Substitutions in a nanobody against a Pedobacter response regulator

The target is a response regulator from Pedobacter, possibly a single domain of it: MGKKILAIDDDIDILSIFQLVLEEDGFEVITSQIGISPEALSLMLPDLILLDINIDGFPKSGVDICTEYKMHKAVEHVPVLLVSSEHNLEMLAASCKANGFLSKPFNITELTNKVKEFVSSEIN

The starting nanobody, numbered sequentially along its chain: QVQLVESGGGLVQPGGSLRLSCAASGIISSIYGGGWYRQAPGKQRELVARSTRRGRIKYADSVKGRFTISRDNDKSTVYLQMNSLKPEDTAVYYCNILEVYDDNNKPSLSWGQGTQVTVSS

Here is the predicted structure of the unmutated complex.
Amino acid sequence: MGKKILAIDDDIDILSIFQLVLEEDGFEVITSQIGISPEALSLMLPDLILLDINIDGFPKSGVDICTEYKMHKAVEHVPVLLVSSEHNLEMLAASCKANGFLSKPFNITELTNKVKEFVSSEIN
Amino acid sequence: QVQLVESGGGLVQPGGSLRLSCAASGIISSIYGGGWYRQAPGKQRELVARSTRRGRIKYADSVKGRFTISRDNDKSTVYLQMNSLKPEDTAVYYCNILEVYDDNNKPSLSWGQGTQVTVSS
């Protein structure tokens, strides 16, 4: 059974890229164009979260969201990768205790290698 | 850059069928996959069906068993066969294709301009 990845980004193009690339490698990719509460996340229990920082139309940044997750006992263990074009991305990831980061723009190899640092793929 | 043109939309009665086509033209160096999306007025664009490079196919729950995505590589065309259409399927349907340009494996997503599907009695 493939590992489950939740991708949160307001940009449907980025979400489509995540789905097409990562599902090719056997991951199950669930997408949301808005933030997901820690409570809703606890019902999903993904193996990894790809999280945008600037989420248009949502009142919290990905930095705020990641901070909430890491303070919530039921979901604090879920790895979070920040995926953003912010120039200070490494510092922002450290500030919210994200498990890693990936700069936009990224190539397919950068995306897949970063994801596989946290979850293994299953290809039947 | 690939140019995508959807066709095959129209007005159909509930229970009817339509076949959408997405014809790709231009330089197509490496296609990583693509899909069909739809957008009803006042709603966000949502996935209908997608197919990855190796042919992993996913359907939205609302269309499973009724819609079938397929591809004709010789014609660089992706199809969406829509059977048992319902009024809830009324939307503009868009195709997309993920290309990879140059040796850096950079993704490039292209969208068509859309084709209207209207299901009403």

All structures and all gains or losses in binding described here are computed, and none has been checked by experiment.

Candidate 1. The substitution N to V at position 104, in the binder's CDR3, leaves predicted affinity about the same. The asparagine makes a backbone hydrogen bond to target N107, whereas valine only grazes that residue. That bond seems to contribute little, and the starting sequence remains the working design.

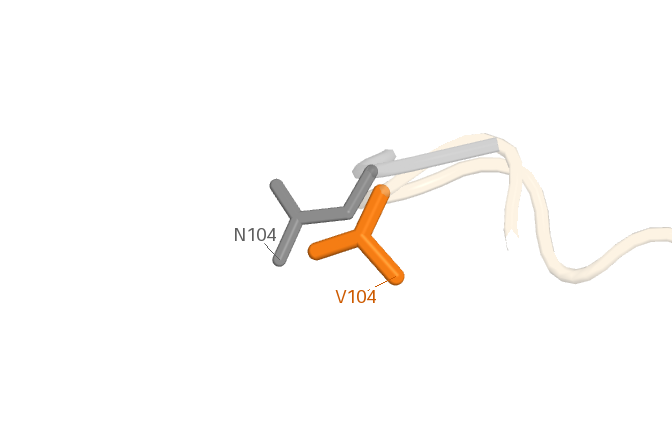
N to V at position 104, with no target residue near enough to draw; close-ups show the old side chain in gray, the new one in orange and target residues in blue. Throughout, dashed lines are the polar contacts of just the one model drawn; the text goes by what most predictions agree on, which may be fewer bonds.

Candidate 2. With L to I at position 98, also in CDR3, predicted affinity is lower. Both side chains rest against I17 and L20 on a target helix. Elsewhere, binder Y37 gains a hydrogen bond to target Q19, and binder L109 loses contact with target S16. Isoleucine is just as hydrophobic but branches closer to the backbone, so the likely problem is shape. Leucine stays.

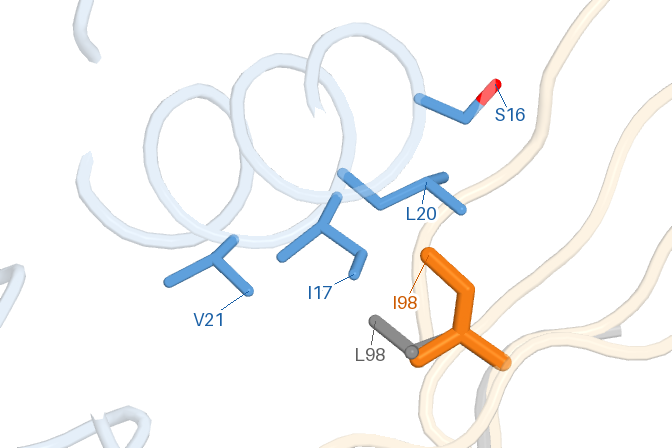
L to I at position 98, with target S16, I17, L20 and V21.

Candidate 3. Changing L to H at position 109 in CDR3 gives a poorer predicted binder. Leucine lies against target D13 and S16. Histidine keeps both contacts, reaches target I17, and hydrogen bonds to S16 and the backbone of D13. The extra contacts do not explain the drop, though burying a polar ring may cost more than its bonds repay.

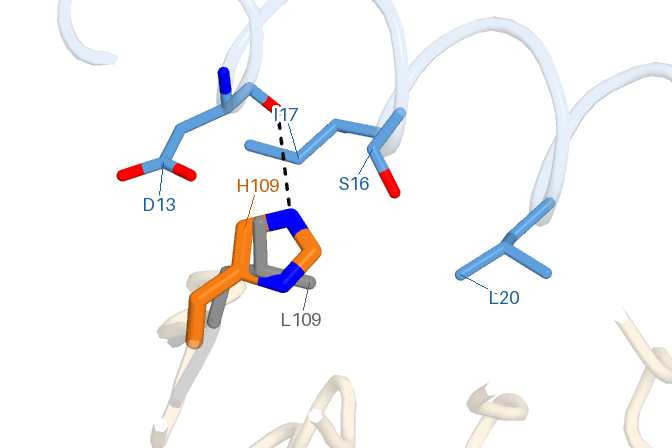
L to H at position 109, with target D13, S16, I17 and L20.

Candidate 4. This one combines R to K at position 54 in CDR2 with L to S at position 98, and it scores far below the working design. Lysine retains the arginine's packing and backbone hydrogen bond to target E24 but loses the salt bridge. The small, polar serine gives up target I17 and hardly reaches L20, while binder Y32 trades target E24 for L20. Either the lost charge pair or the lost hydrophobic cover could be responsible, or both.

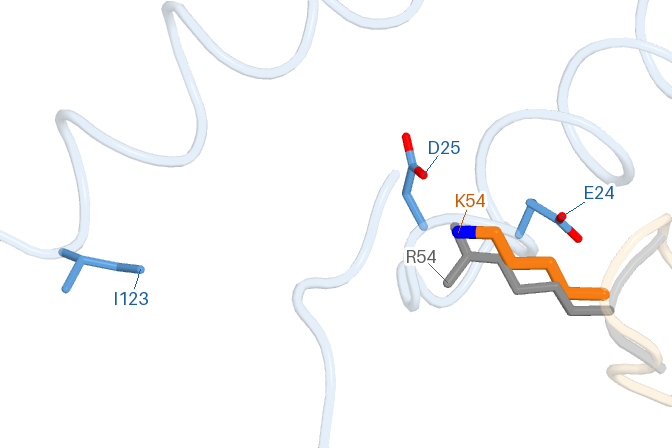
R to K at position 54, with target E24, D25 and I123.

Candidate 5. With R to K at position 53 in CDR2 and L to Y at position 98, predicted affinity is much lower. Beforehand, binder R53 has a salt bridge and a backbone hydrogen bond to target E24, and binder L98 covers target I17 and L20. The new complex cannot be placed reliably, so there are no contacts to compare and neither substitution can be singled out.

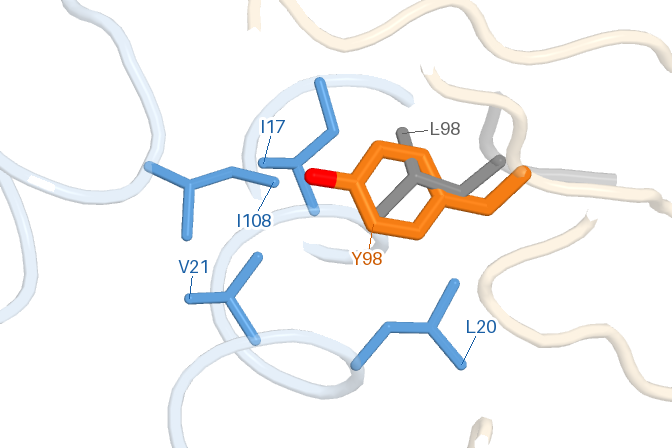
L to Y at position 98, with target I17, L20, V21 and I108.

Candidate 6. S to E at position 51, in CDR2, makes no clear difference to predicted affinity. Serine and glutamate both have only marginal contact with target L20. The side chain is probably too far out of the interface for the added charge to matter, and the working design keeps serine.

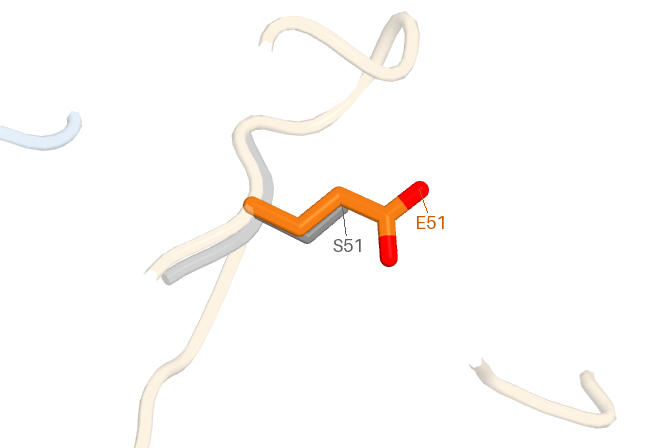
S to E at position 51, with no target residue close enough to show.

Candidate 7. Predicted affinity decreases with the pair R to G at position 53 and N to P at position 105 in CDR3. Glycine preserves the backbone hydrogen bond to target E24 but has no side chain for a salt bridge. Proline preserves the backbone bond to target I108, but loses the asparagine's packing there and its hydrogen bond to target T109. Binder N104 also lets go of target N107. Both loops lose contacts at once, so the cost cannot be divided between them.

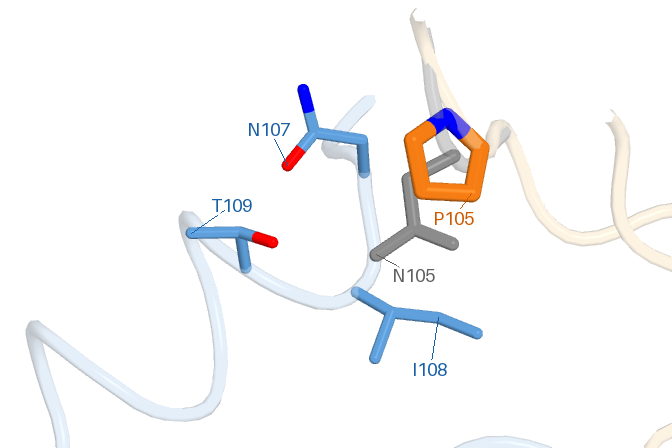
N to P at position 105, with target N107, I108 and T109.

Candidate 8. G to D at position 34 in CDR1, together with L to G at position 98, scores below the working design. Position 34 only brushes target L20 with either residue. Glycine at 98 gives up the packing on target I17 and L20, although binder Y32 now meets L20 and binder Y37 bonds to target Q19. Uncovering the hydrophobic patch is a plausible cause, but the aspartate may also contribute.

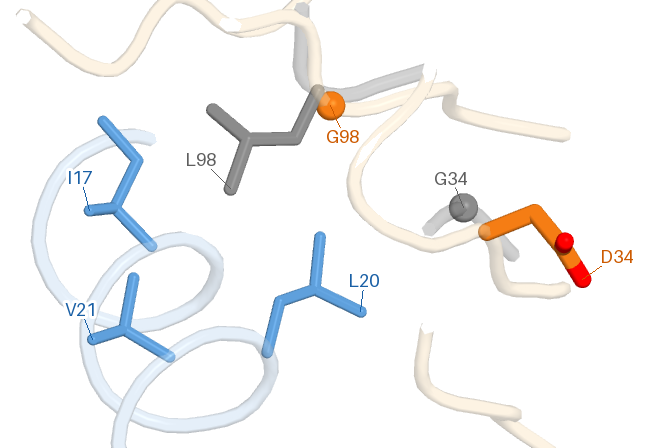
L to G at position 98 and G to D at position 34, with target I17, L20 and V21.

Candidate 9. For N to Q at position 104, predicted affinity is essentially unchanged. The longer amide residue keeps the backbone hydrogen bond to target N107. Taken with the valine result, this suggests a tolerant position. The working design is still the starting sequence.

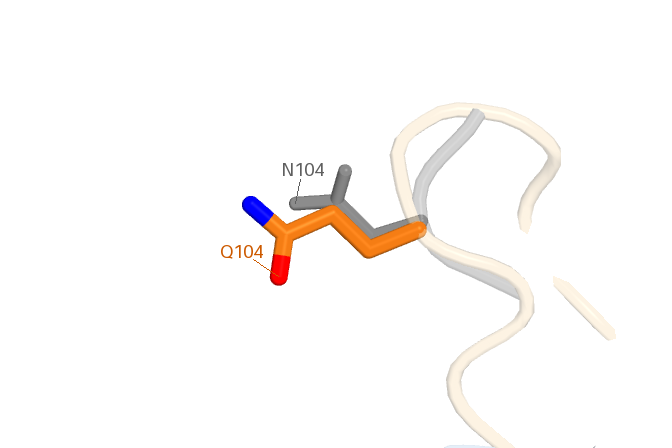
N to Q at position 104, with no target residue within drawing range.

Candidate 10. Substituting R to I at position 56, in CDR2, gives a better predicted binder. Arginine skims target E23, E24, G26 and I123 without a firm contact, despite the nearby acids. Isoleucine packs against E24. A compact side chain that settles on the surface may be worth more than a flexible charge with no steady partner. This becomes the working design.

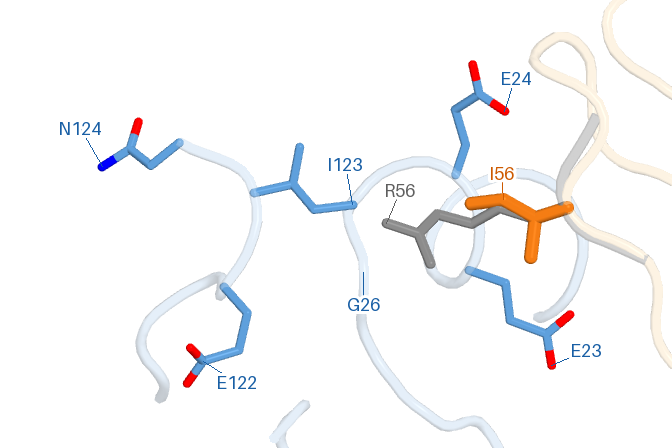
R to I at position 56, with target E23, E24, G26, E122, I123 and N124.

Candidate 11. With K to G at position 106 in CDR3, the nanobody is less likely to bind, by the model. Lysine barely meets target N107, and glycine only brushes F106 and N107 in that target loop. The clearer changes are elsewhere: binder N105 loses its backbone bond to target I108, binder N96 its bond to target S16, and binder K58 its contact with target E23, while binder R50 gains target L20. Glycine may make CDR3 too flexible to hold its neighbors in place.

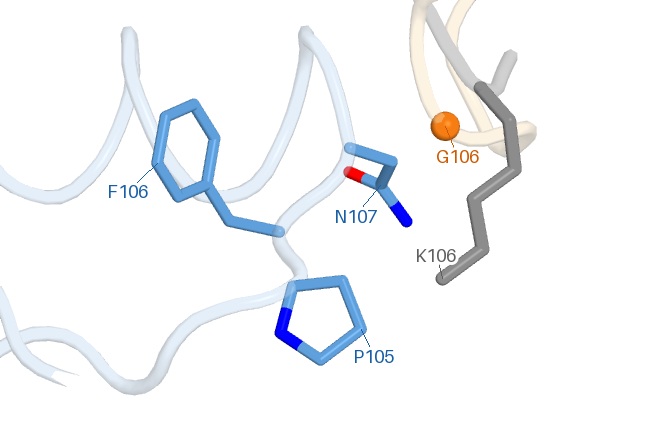
K to G at position 106, with target P105, F106 and N107.

Candidate 12. N to L at position 105 scores about level with the working design. The asparagine's hydrogen bonds to target I108 and T109 disappear, leucine makes only slight contact, and binder P107 comes off target I17 and N107. However, binder D103 now packs on I108 and forms backbone bonds with both I108 and T109. The loop appears to compensate by rearranging, and asparagine is retained.

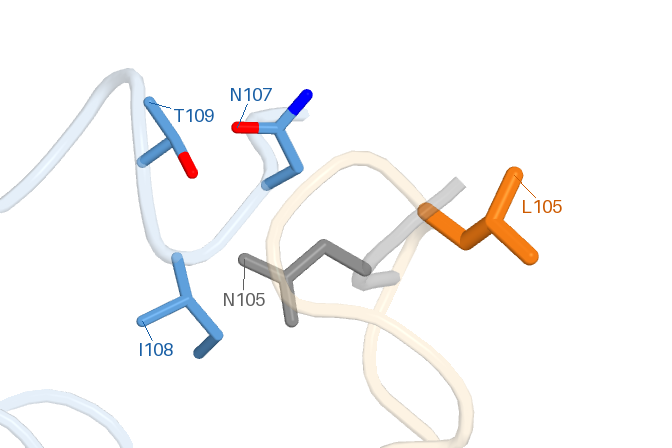
N to L at position 105, with target N107, I108 and T109.

Candidate 13. Predicted affinity decreases with L to W at position 98. Tryptophan keeps target I17 and L20, extends to D13 and hydrogen bonds to S16, and binder D103 again engages target I108 and T109. Meanwhile binder Y32, Y37 and T52 lose contacts with target E24, S16 and E23, respectively. The large ring probably gains its reach by disturbing the surrounding fit.

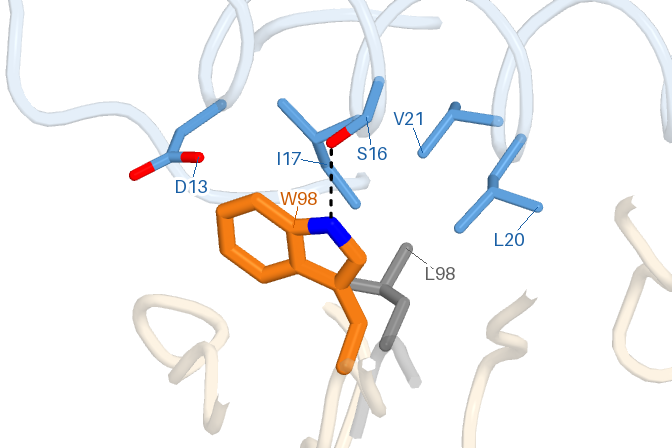
L to W at position 98, with target D13, S16, I17, L20 and V21.

Candidate 14. K to M at position 106 raises predicted affinity. Where lysine scarcely touches target N107, methionine packs against target P105, F106 and N107. It offers similar length without the charge, which likely suits the nonpolar proline and phenylalanine rings. M106 joins I56 in the working design.

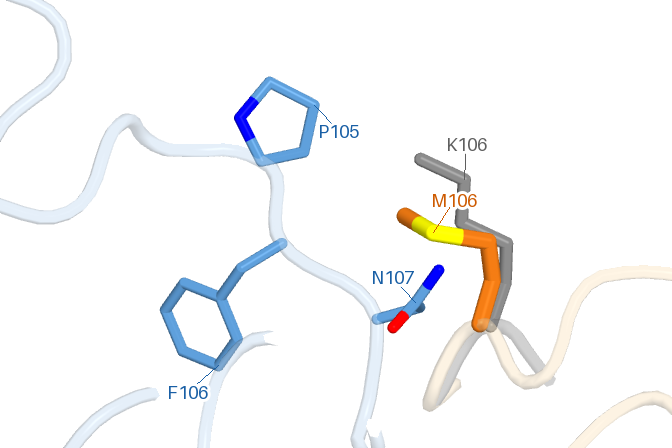
K to M at position 106, with target P105, F106 and N107.

Candidate 15. The variant with N to F at position 105 is a poorer predicted binder. Asparagine packs on target N107 and I108 and hydrogen bonds to I108 and T109, while phenylalanine makes only glancing contact. Binder D103 takes over at target I108 and T109, and binder P107 loses target I17. This resembles the rearrangement with leucine, so the contacts do not explain the different outcome. The ring may be harder to accommodate, but the working design has also changed since then.

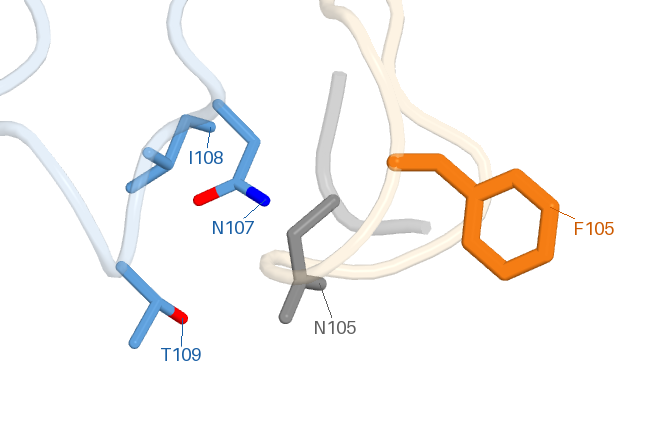
N to F at position 105, with target N107, I108 and T109.

Candidate 16. With G to N at position 34 and I to T at position 57 in CDR2, predicted affinity is higher. Position 34 still only grazes target L20, and neither residue at 57 has a lasting target contact. Binder I56, M106 and L109 actually lose packing on target E24, P105 and S16, respectively. The contacts do not account for the gain, and neither substitution can be credited alone. Both enter the working design.

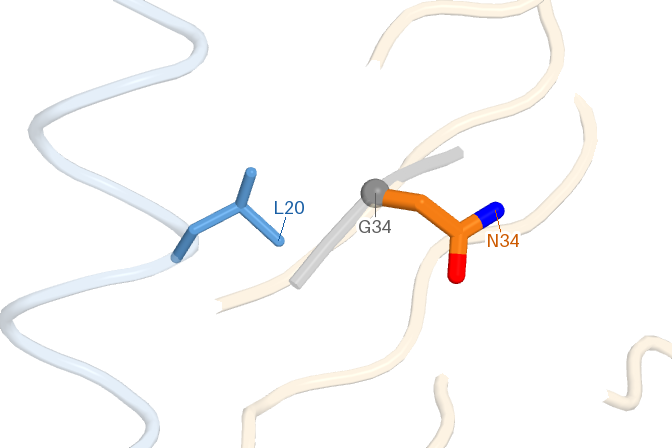
G to N at position 34, with target L20.

The best design overall is candidate 16, which carries N34, I56, T57 and M106. It has a confidently modelled interface and scores far above the starting nanobody: QVQLVESGGGLVQPGGSLRLSCAASGIISSIYGNGWYRQAPGKQRELVARSTRRGITKYADSVKGRFTISRDNDKSTVYLQMNSLKPEDTAVYYCNILEVYDDNNMPSLSWGQGTQVTVSS

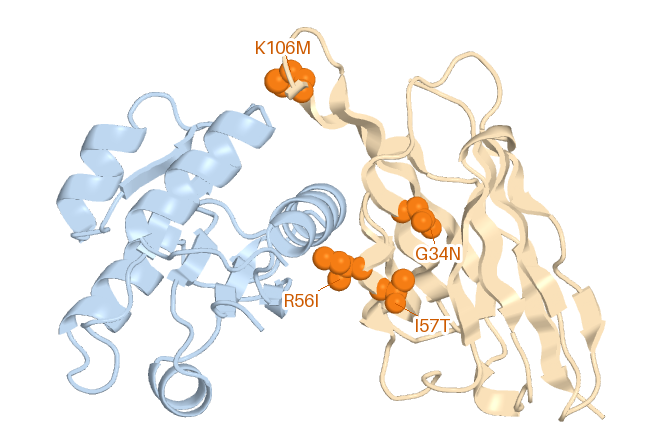
The final complex, with the target in pale blue, the binder in pale orange and side chains that differ from the start as orange spheres.

The predictions favor a binder that covers the target's hydrophobic I17, L20, V21 and I108 with well-fitted nonpolar side chains, supplied here by binder Y32, L98, V100 and P107. Leucine is preferred at binder position 98, where isoleucine and tryptophan each lower predicted affinity, and it is also preferred to histidine at 109. Framework residues Y37, R45 and W111 cover target I12, with hydrogen bonds to target D13 and S16 alongside.

The target's acidic E23 and E24 pair with binder R50, R53 and R54. These arginines look worth keeping, although 53 and 54 are only tested alongside other substitutions and 50 is not varied. At binder positions 56 and 106, where a positive charge has no steady partner, the predictions favor isoleucine and methionine. Asparagine at binder position 105 suits target I108 and T109, though leucine is tolerated, and positions 51 and 104 accept the changes tried. The predictions argue against glycine at 106, phenylalanine at 105, and extra bulk or polarity at 98 and 109, even when it adds contacts.